The target is a globin domain-containing protein from Chloroflexota.

Target sequence: MITITNKQKILLHYTLLHLDQEQVGKIFYDHVLVVMPHFRVHFKDLKLQQHRFVSFLIKIIHTLDEPEKLQVVLRELTQQHTHLSLKPAHFNKMGDALIVSLEEVLGDKYTPEIGDAWRALYHSIAEVMLSQV

Starting nanobody, numbered sequentially along the chain: QVQLQESGGGLVQAGGSLRLSCAASERSDRLYIMGWFRQAPGREREFLAQIDFRKNEIYYAESVKDRTTISRDNAKNTVYLEMNNLNADDTGIYFCAALIKTRRYPSLYRVYWGQGTQVTVSS

A model of the two together, with the target as the first chain:
Amino acid sequence: MITITNKQKILLHYTLLHLDQEQVGKIFYDHVLVVMPHFRVHFKDLKLQQHRFVSFLIKIIHTLDEPEKLQVVLRELTQQHTHLSLKPAHFNKMGDALIVSLEEVLGDKYTPEIGDAWRALYHSIAEVMLSQV
Amino acid sequence: QVQLQESGGGLVQAGGSLRLSCAASERSDRLYIMGWFRQAPGREREFLAQIDFRKNEIYYAESVKDRTTISRDNAKNTVYLEMNNLNADDTGIYFCAALIKTRRYPSLYRVYWGQGTQVTVSS
């Protein structure tokens, strides 16, 4: 299991301060829907889905120091996506989409250390979601 | 600098066919997926078909699979979309999309879109 270090938590919060939230959501879903076109039927209101994605990211990062609240947020996320029957390969592709969106939006503020922090986060999210099938 | 160039749009008679092409100005070893989407007036962009270049697998949207063919010419990094038995509901802007390795992080892929080509189906 990959854990989130205190330094990585700081980098995640730093990302939120500089993040163009609308653009991150747009780039993420553009990537996901090209890579996994079968999921497009579930995204009829794309603007709403982009907003929900960003809202969950913020919620997760703000609860990183409160493990019980974080587990509630992750259960909520899992329940909303149970019908998709997500597998490890899907999480890898979505993780890549997230990293691409961050790199593009942050530009020169993006660092490999920020990328590592976000990969650690989404690997932890993926493990929780896969274990609650 | 990645460029996707669509061609083949225009006015088509109902019951007729279209053949669109999309050429990528990129090395073939950087291409992962190429595909086609369309957007009718007042509607969201709709997936039509794609080719996964690494697996050589083709996927179609259920709504058009019985009258749609996607194909490729590897020598030109070009994909083609053929659609038969057109009707007014097929009117819209047809977009090529490609998933291409980023230059900064070669293990990652980014989506690129063409400018789109208008297809208008008349009765």
């Amino acid at each position: 299991m990959i854990t989130i270090t205190n330094k990585q938590k700081i980098l995640l919060h730093y990302t939120l301060l500089h993040l163009d939230q609308e653009q991150v959501g747009k780039i993420f879903y553009d990537h996901v829907l090209v890579v996994m076109p079968h999921f497009r039927v579930h995204f009829k209101d794309l603007k709403l889905q982009q907003h929900r994605f960003v809202s969950f990211l913020i919620k997760i990062i703000h609860t990183l120091d409160e493990p019980e609240k974080l587990q509630v947020v992750l259960r909520e996320l899992t329940q909303q996506h149970t019908h998709l029957s997500l597998k490890p390969a899907h999480f890898n592709k979505m993780g890549d989409a997230l990293i691409v969106s961050l790199e593009e939006v942050l530009g020169d503020k993006y660092t490999p250390e920020i990328g590592d922090a976000w990969r650690a986060l989404y690997h932890s999210i993926a493990e929780v979601m896969l274990s609650q099938v | 600098q990645v460029q996707l160039q669509e061609s083949g749009g225009g006015l088509v008679q109902a019951g007729g066919s279209l053949r669109l092409s999309c050429a990528a100005s990129e090395r073939s070893d950087r291409l992962y997926i190429m595909g086609w989407f369309r957007q009718a007036p007042g509607r969201e962009r709709e997936f039509l078909a794609q080719i996964d270049f690494r697996k050589n697998e083709i996927y179609y949207a259920e709504s058009v699979k019985d009258r749609t063919t996607i194909s490729r010419d590897n020598a030109k990094n070009t994909v083609y979309l053929e659609m038969n038995n057109l009707n007014a509901d097929d009117t819209g802007i047809y977009f090529c999309a490609a998933l291409i390795k980023t230059r900064r992080y070669p293990s990652l892929y980014r989506v690129y879109w063409g400018q789109g080509t208008q297809v208008t189906v008349s009765s």

Every structure, gain, loss and tie here is computed rather than measured.

The first design swaps binder Gln50 to Ile, Leu99 to His and Arg110 to His. Gln50 in CDR2 rests on target Pro37. In CDR3, Leu99 meets target His31, Val34 and Val35, while Arg110 lies against target Val100 and forms salt bridges with Glu103 and Glu104. Put simply, these swaps are predicted to make the binder stick less tightly, so the start remains the current lead. No reliable pose emerges. Losing both salt bridges and hydrophobic packing is a plausible cause, though the swaps can't be separated.

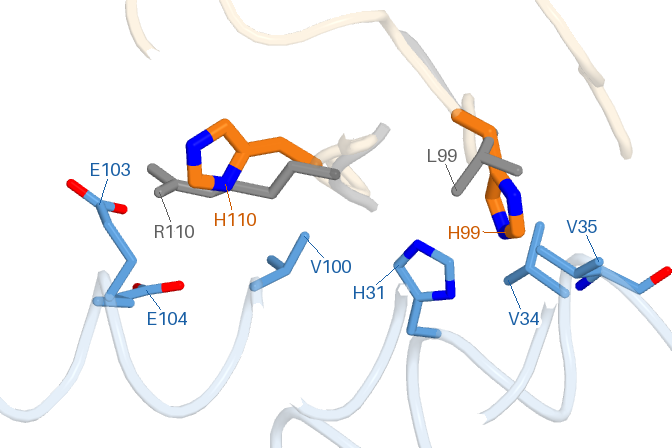
Arg110 to His and Leu99 to His on the earlier pose (old gray, new orange), with target His31, Val34, Val35, Val100, Glu103 and Glu104 in blue. Only one of the repeated predictions is pictured each time, with dashes for its possible hydrogen bonds; the discussion ignores those that don't recur across predictions.

Next come Ile33 to Tyr and Leu108 to Gln. Ile33 in CDR1 grazes target Val34 and Val35, and Leu108 in CDR3 sits against target Asp96, Ile99 and Val100. Relative to the current lead, the predicted interaction is weaker, and both swaps are dropped. The binder's placement becomes uncertain. Polar glutamine may suit that largely greasy patch poorly, or tyrosine may be too bulky.

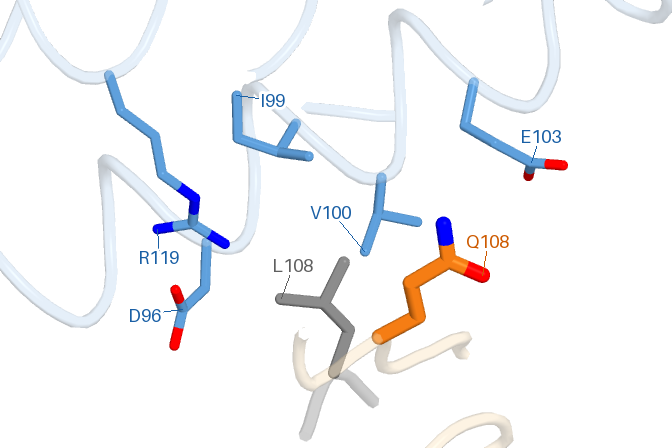
Leu108 to Gln on the earlier pose, near target Asp96, Ile99 and Val100.

Another design combines Gln50 to Leu with Tyr109 to Phe and Val111 to Phe in CDR3. Gln50 contacts target Pro37, Tyr109 makes a backbone hydrogen bond to target His31, and Val111 nestles against target His31 and Val34. Computed against the current lead, the outcome is negative for binding, so nothing carries forward. There is no dependable pose, but a ring at 111 might crowd the target helix.

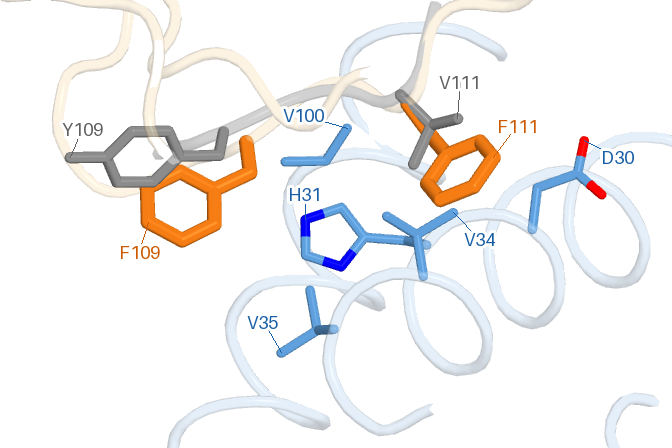
Val111 to Phe and Tyr109 to Phe on the earlier pose, near target His31 and Val34.

Leu31 to Ile in CDR1 and Glu57 to Thr in CDR2 change residues with no lasting target contact. With these swaps, the expected result is improved binding, and this becomes the current lead. Neither new residue engages the target, so the contacts don't explain the gain.

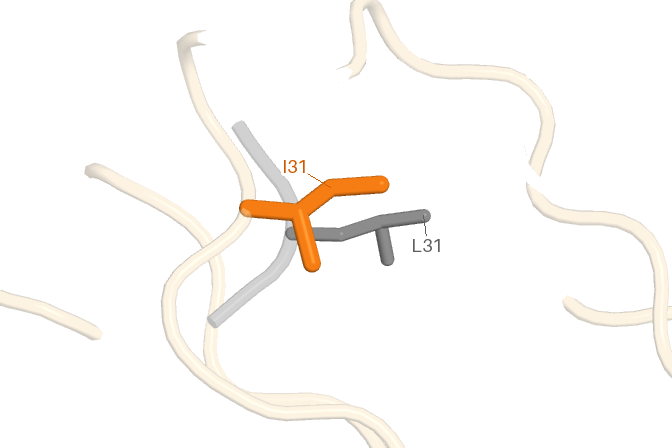
Leu31 to Ile, with no target residue close enough to draw.

Leu99 to His is now paired with Tyr109 to Trp. In the starting complex, both binder residues meet target His31, and the leucine also covers Val34 and Val35. In short, the binder is predicted to stick far less tightly, and the pair is discarded. It can't be placed with confidence. Histidine may be too polar for the valines, although tryptophan's bulk could contribute.

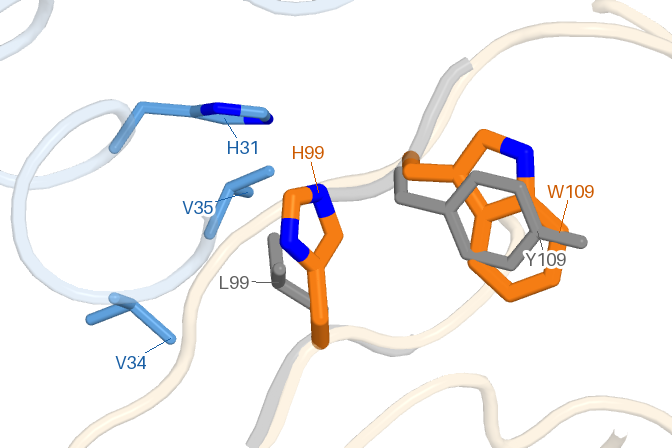
Leu99 to His and Tyr109 to Trp on the earlier pose, near target His31, Val34 and Val35.

The next swaps are Tyr32 to Asn in CDR1 and Phe53 to Tyr in CDR2. Tyr32 brushes target Val35 and Lys93, while Phe53 has no consistent partner. Compared with the current lead, the modelled interaction is stronger, and both are kept. Neither new residue holds a contact, but binder Leu108 gains target Glu103 and binder Leu99 loses target Val34. A small shift in seating may be responsible.

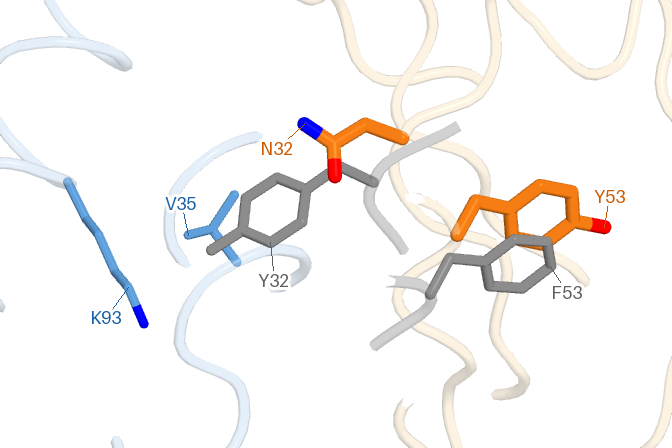
Tyr32 to Asn and Phe53 to Tyr, with target Val35 and Lys93.

Tyr59 to Gln in CDR2 comes with Thr102 to Ile and Ser107 to Glu in CDR3. Only Thr102 reaches the target, lightly, at Val100. The computed outcome is positive for binding, making this the current lead. Gln59 hydrogen-bonds to target His38, Ile102 skims target Val100 and Glu103, and Glu107 finds no steady partner. Binder Gln50 gains a hydrogen bond to the target backbone at Val34, while binder Arg104 loses one at target Gly107. The new bonds may help, but this design alone can't assign credit.

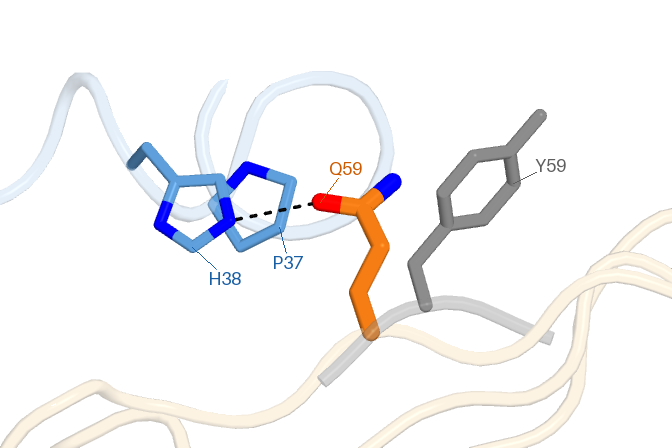
Tyr59 to Gln, with target Pro37 and His38.

Leu99 to Met alone changes the binder residue resting on target Val35. Were the binder to take it on, the predicted result would be a large loss of binding, so leucine stays. No trustworthy pose is found. Since methionine is also hydrophobic, leucine's branched shape probably matters here.

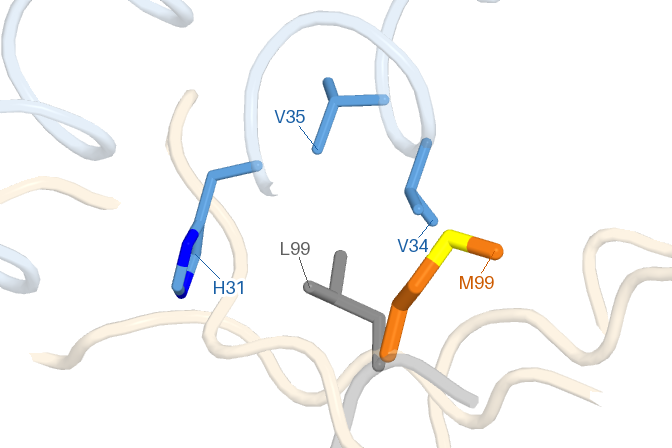
Leu99 to Met on the earlier pose, near target His31, Val34 and Val35.

Ala97 to Tyr, Leu99 to Ser and Ile102 to Tyr all fall in CDR3. Ala97 just reaches target Val34, Leu99 leans on target Val35, and Ile102 grazes target Val100 and Glu103. Put simply, the binder is predicted to hold far less tightly, and the swaps are dropped. Its position is unresolved. Serine would remove hydrophobic packing, and either tyrosine might crowd its surroundings.

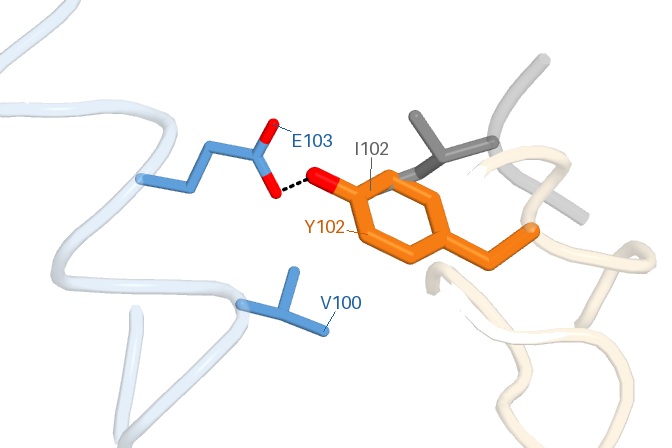
Ile102 to Tyr, with target Val100 and Glu103.

Ile33 to Leu alters a CDR1 residue in slight contact with target Val34. Relative to the current lead, the predicted interaction is stronger, and the swap carries forward. Leucine makes the same slight contact, leaving the gain unexplained. Moving the branch away from the backbone might help the loops settle.

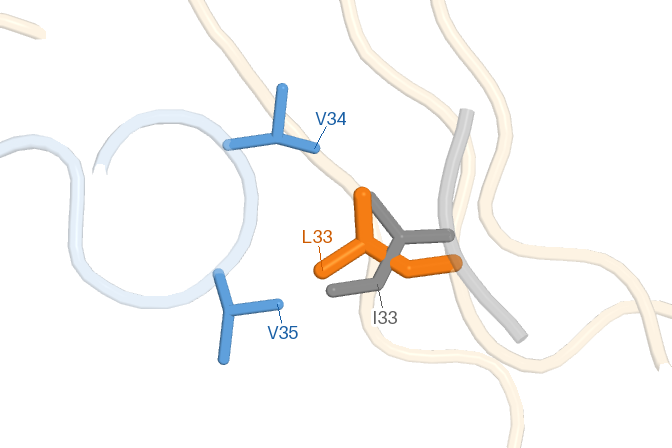
Ile33 to Leu, with target Val34 and Val35.

Arg54 to Ile in CDR2 is tried with Arg104 to Lys in CDR3. Arg54 has no stable contact, and Arg104 brushes target Asp108. The computed outcome is about flat for binding, so the current lead stands. Neither replacement holds a contact, suggesting these positions are peripheral.

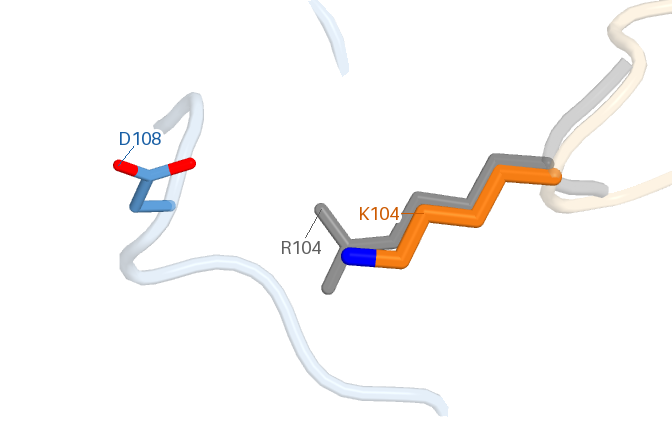
Arg104 to Lys, with target Asp108.

Gln59 to Tyr restores the original residue where glutamine hydrogen-bonds to target His38. Were the binder to revert, a loss of binding would be expected, so Gln59 stays. Tyrosine makes no steady contact, and binder Trp113 loses its hydrogen bond and packing with target Asp30, although binder Tyr105 gains a bond to the backbone of target Tyr110. This isolates a benefit of glutamine, plausibly through its bond to His38.

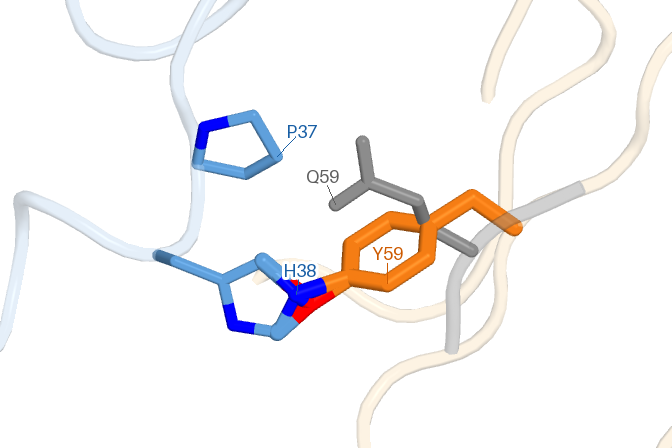
Gln59 to Tyr, with target Pro37 and His38.

The following design has Gln59 to Lys, Tyr109 to Gln and Val111 to Asn. Gln59 bonds to target His38, Tyr109 now only skims target His31 and Val100, and Val111 presses against target His31 and Val34. In plain terms, the predicted grip is far weaker, and none is kept. No convincing pose results. Lysine can't accept a hydrogen bond as glutamine can, and asparagine puts a polar group beside a valine; either could hurt.

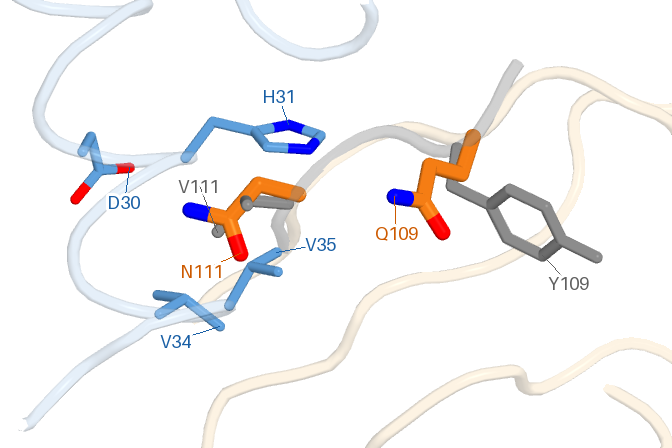
Val111 to Asn and Tyr109 to Gln on the earlier pose, near target His31 and Val34.

Gln59 to His and Val111 to Arg revisit the bond to target His38 and the packing against His31 and Val34. Relative to the current lead, the modelled interaction is far weaker, so both are discarded. The pose is again uncertain. Phe, Asn and Arg at 111 all accompany losses, consistent with a snug hydrophobic site, though none is tested alone.

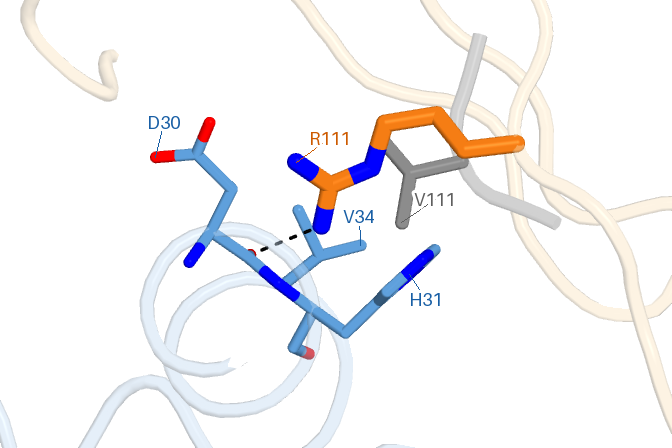
Val111 to Arg on the earlier pose, near target Asp30, His31 and Val34.

Lys101 to Arg changes a CDR3 residue with no regular target partner. Computed against the current lead, binding is about level, and lysine stays. Arginine also makes no steady contact, while binder Leu108 loses its packing against target Val100. Keeping the charge at an unengaged position probably changes little.

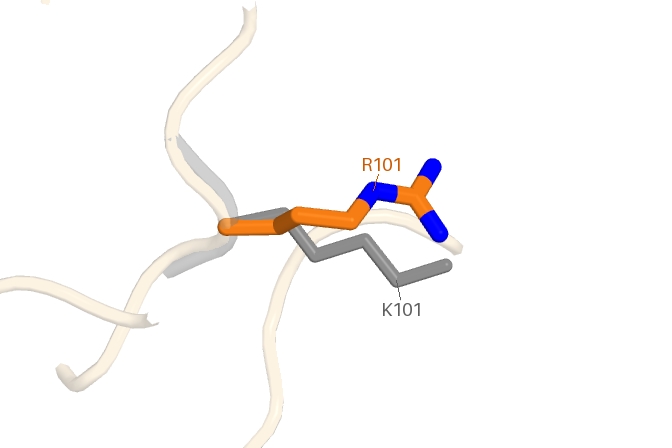
Lys101 to Arg, with no target residue close enough to draw.

Leu33 to Val shortens the binder side chain that grazes target Val34. Were the binder to adopt it, the predicted result would be a large loss of binding, so leucine remains. Valine loses that touch, and binder Trp113 lets go of target Asp30. Binder Ile102 gains packing against target Glu103, and binder Tyr109 regains its backbone bond to target His31, apparently without compensating. Both Val and Ile branch next to the backbone, so shape and reach may explain leucine's advantage.

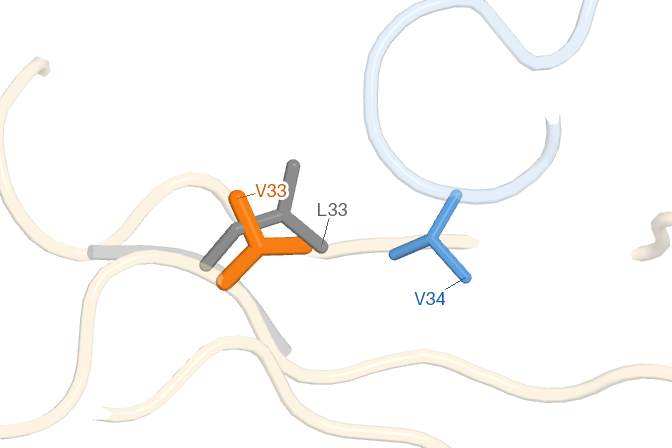
Leu33 to Val, with target Val34.

The best design overall carries Leu31 to Ile, Tyr32 to Asn, Ile33 to Leu, Phe53 to Tyr, Glu57 to Thr, Tyr59 to Gln, Thr102 to Ile and Ser107 to Glu. It is predicted to bind far better than the start, with moderate confidence in the modelled interface.

Its sequence: QVQLQESGGGLVQAGGSLRLSCAASERSDRINLMGWFRQAPGREREFLAQIDYRKNTIQYAESVKDRTTISRDNAKNTVYLEMNNLNADDTGIYFCAALIKIRRYPELYRVYWGQGTQVTVSS

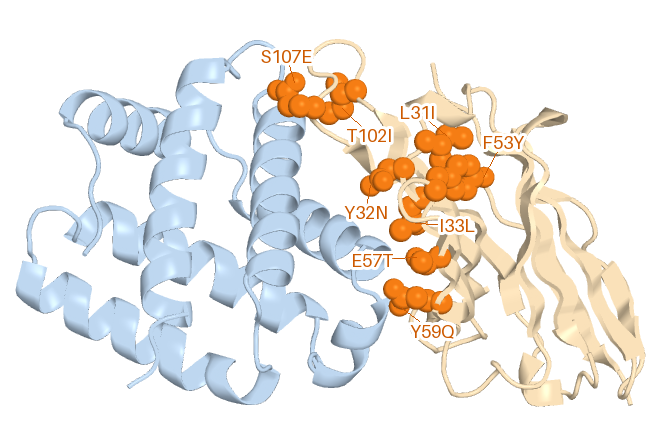
The whole complex, with the target pale blue, the binder pale orange and side chains changed from the start as orange spheres.

For this target, the predictions favor closely fitting hydrophobic side chains around its His31, Val34 and Val35, supplied by binder Leu99, Val111 and framework Phe37. At target Ile99, Val100, Glu103 and Glu104, they favor packing from binder Leu108 and Tyr105, plus the positive charge of Arg110. Binder Phe47 and Gln50 cover target Pro37, while binder Gln59, Trp113 and Glu44 make polar links to target His38, Asp30 and Arg40, respectively.

Single swaps give the clearest support to leucine at binder positions 99 and 33 and glutamine at 59. The predictions argue against Met at 99, Val or Ile at 33, and Tyr at 59. More tentatively, since these swaps come in combinations, they favor keeping Arg110 and avoiding polar residues at 99 and 108 or anything bulky or polar at 111.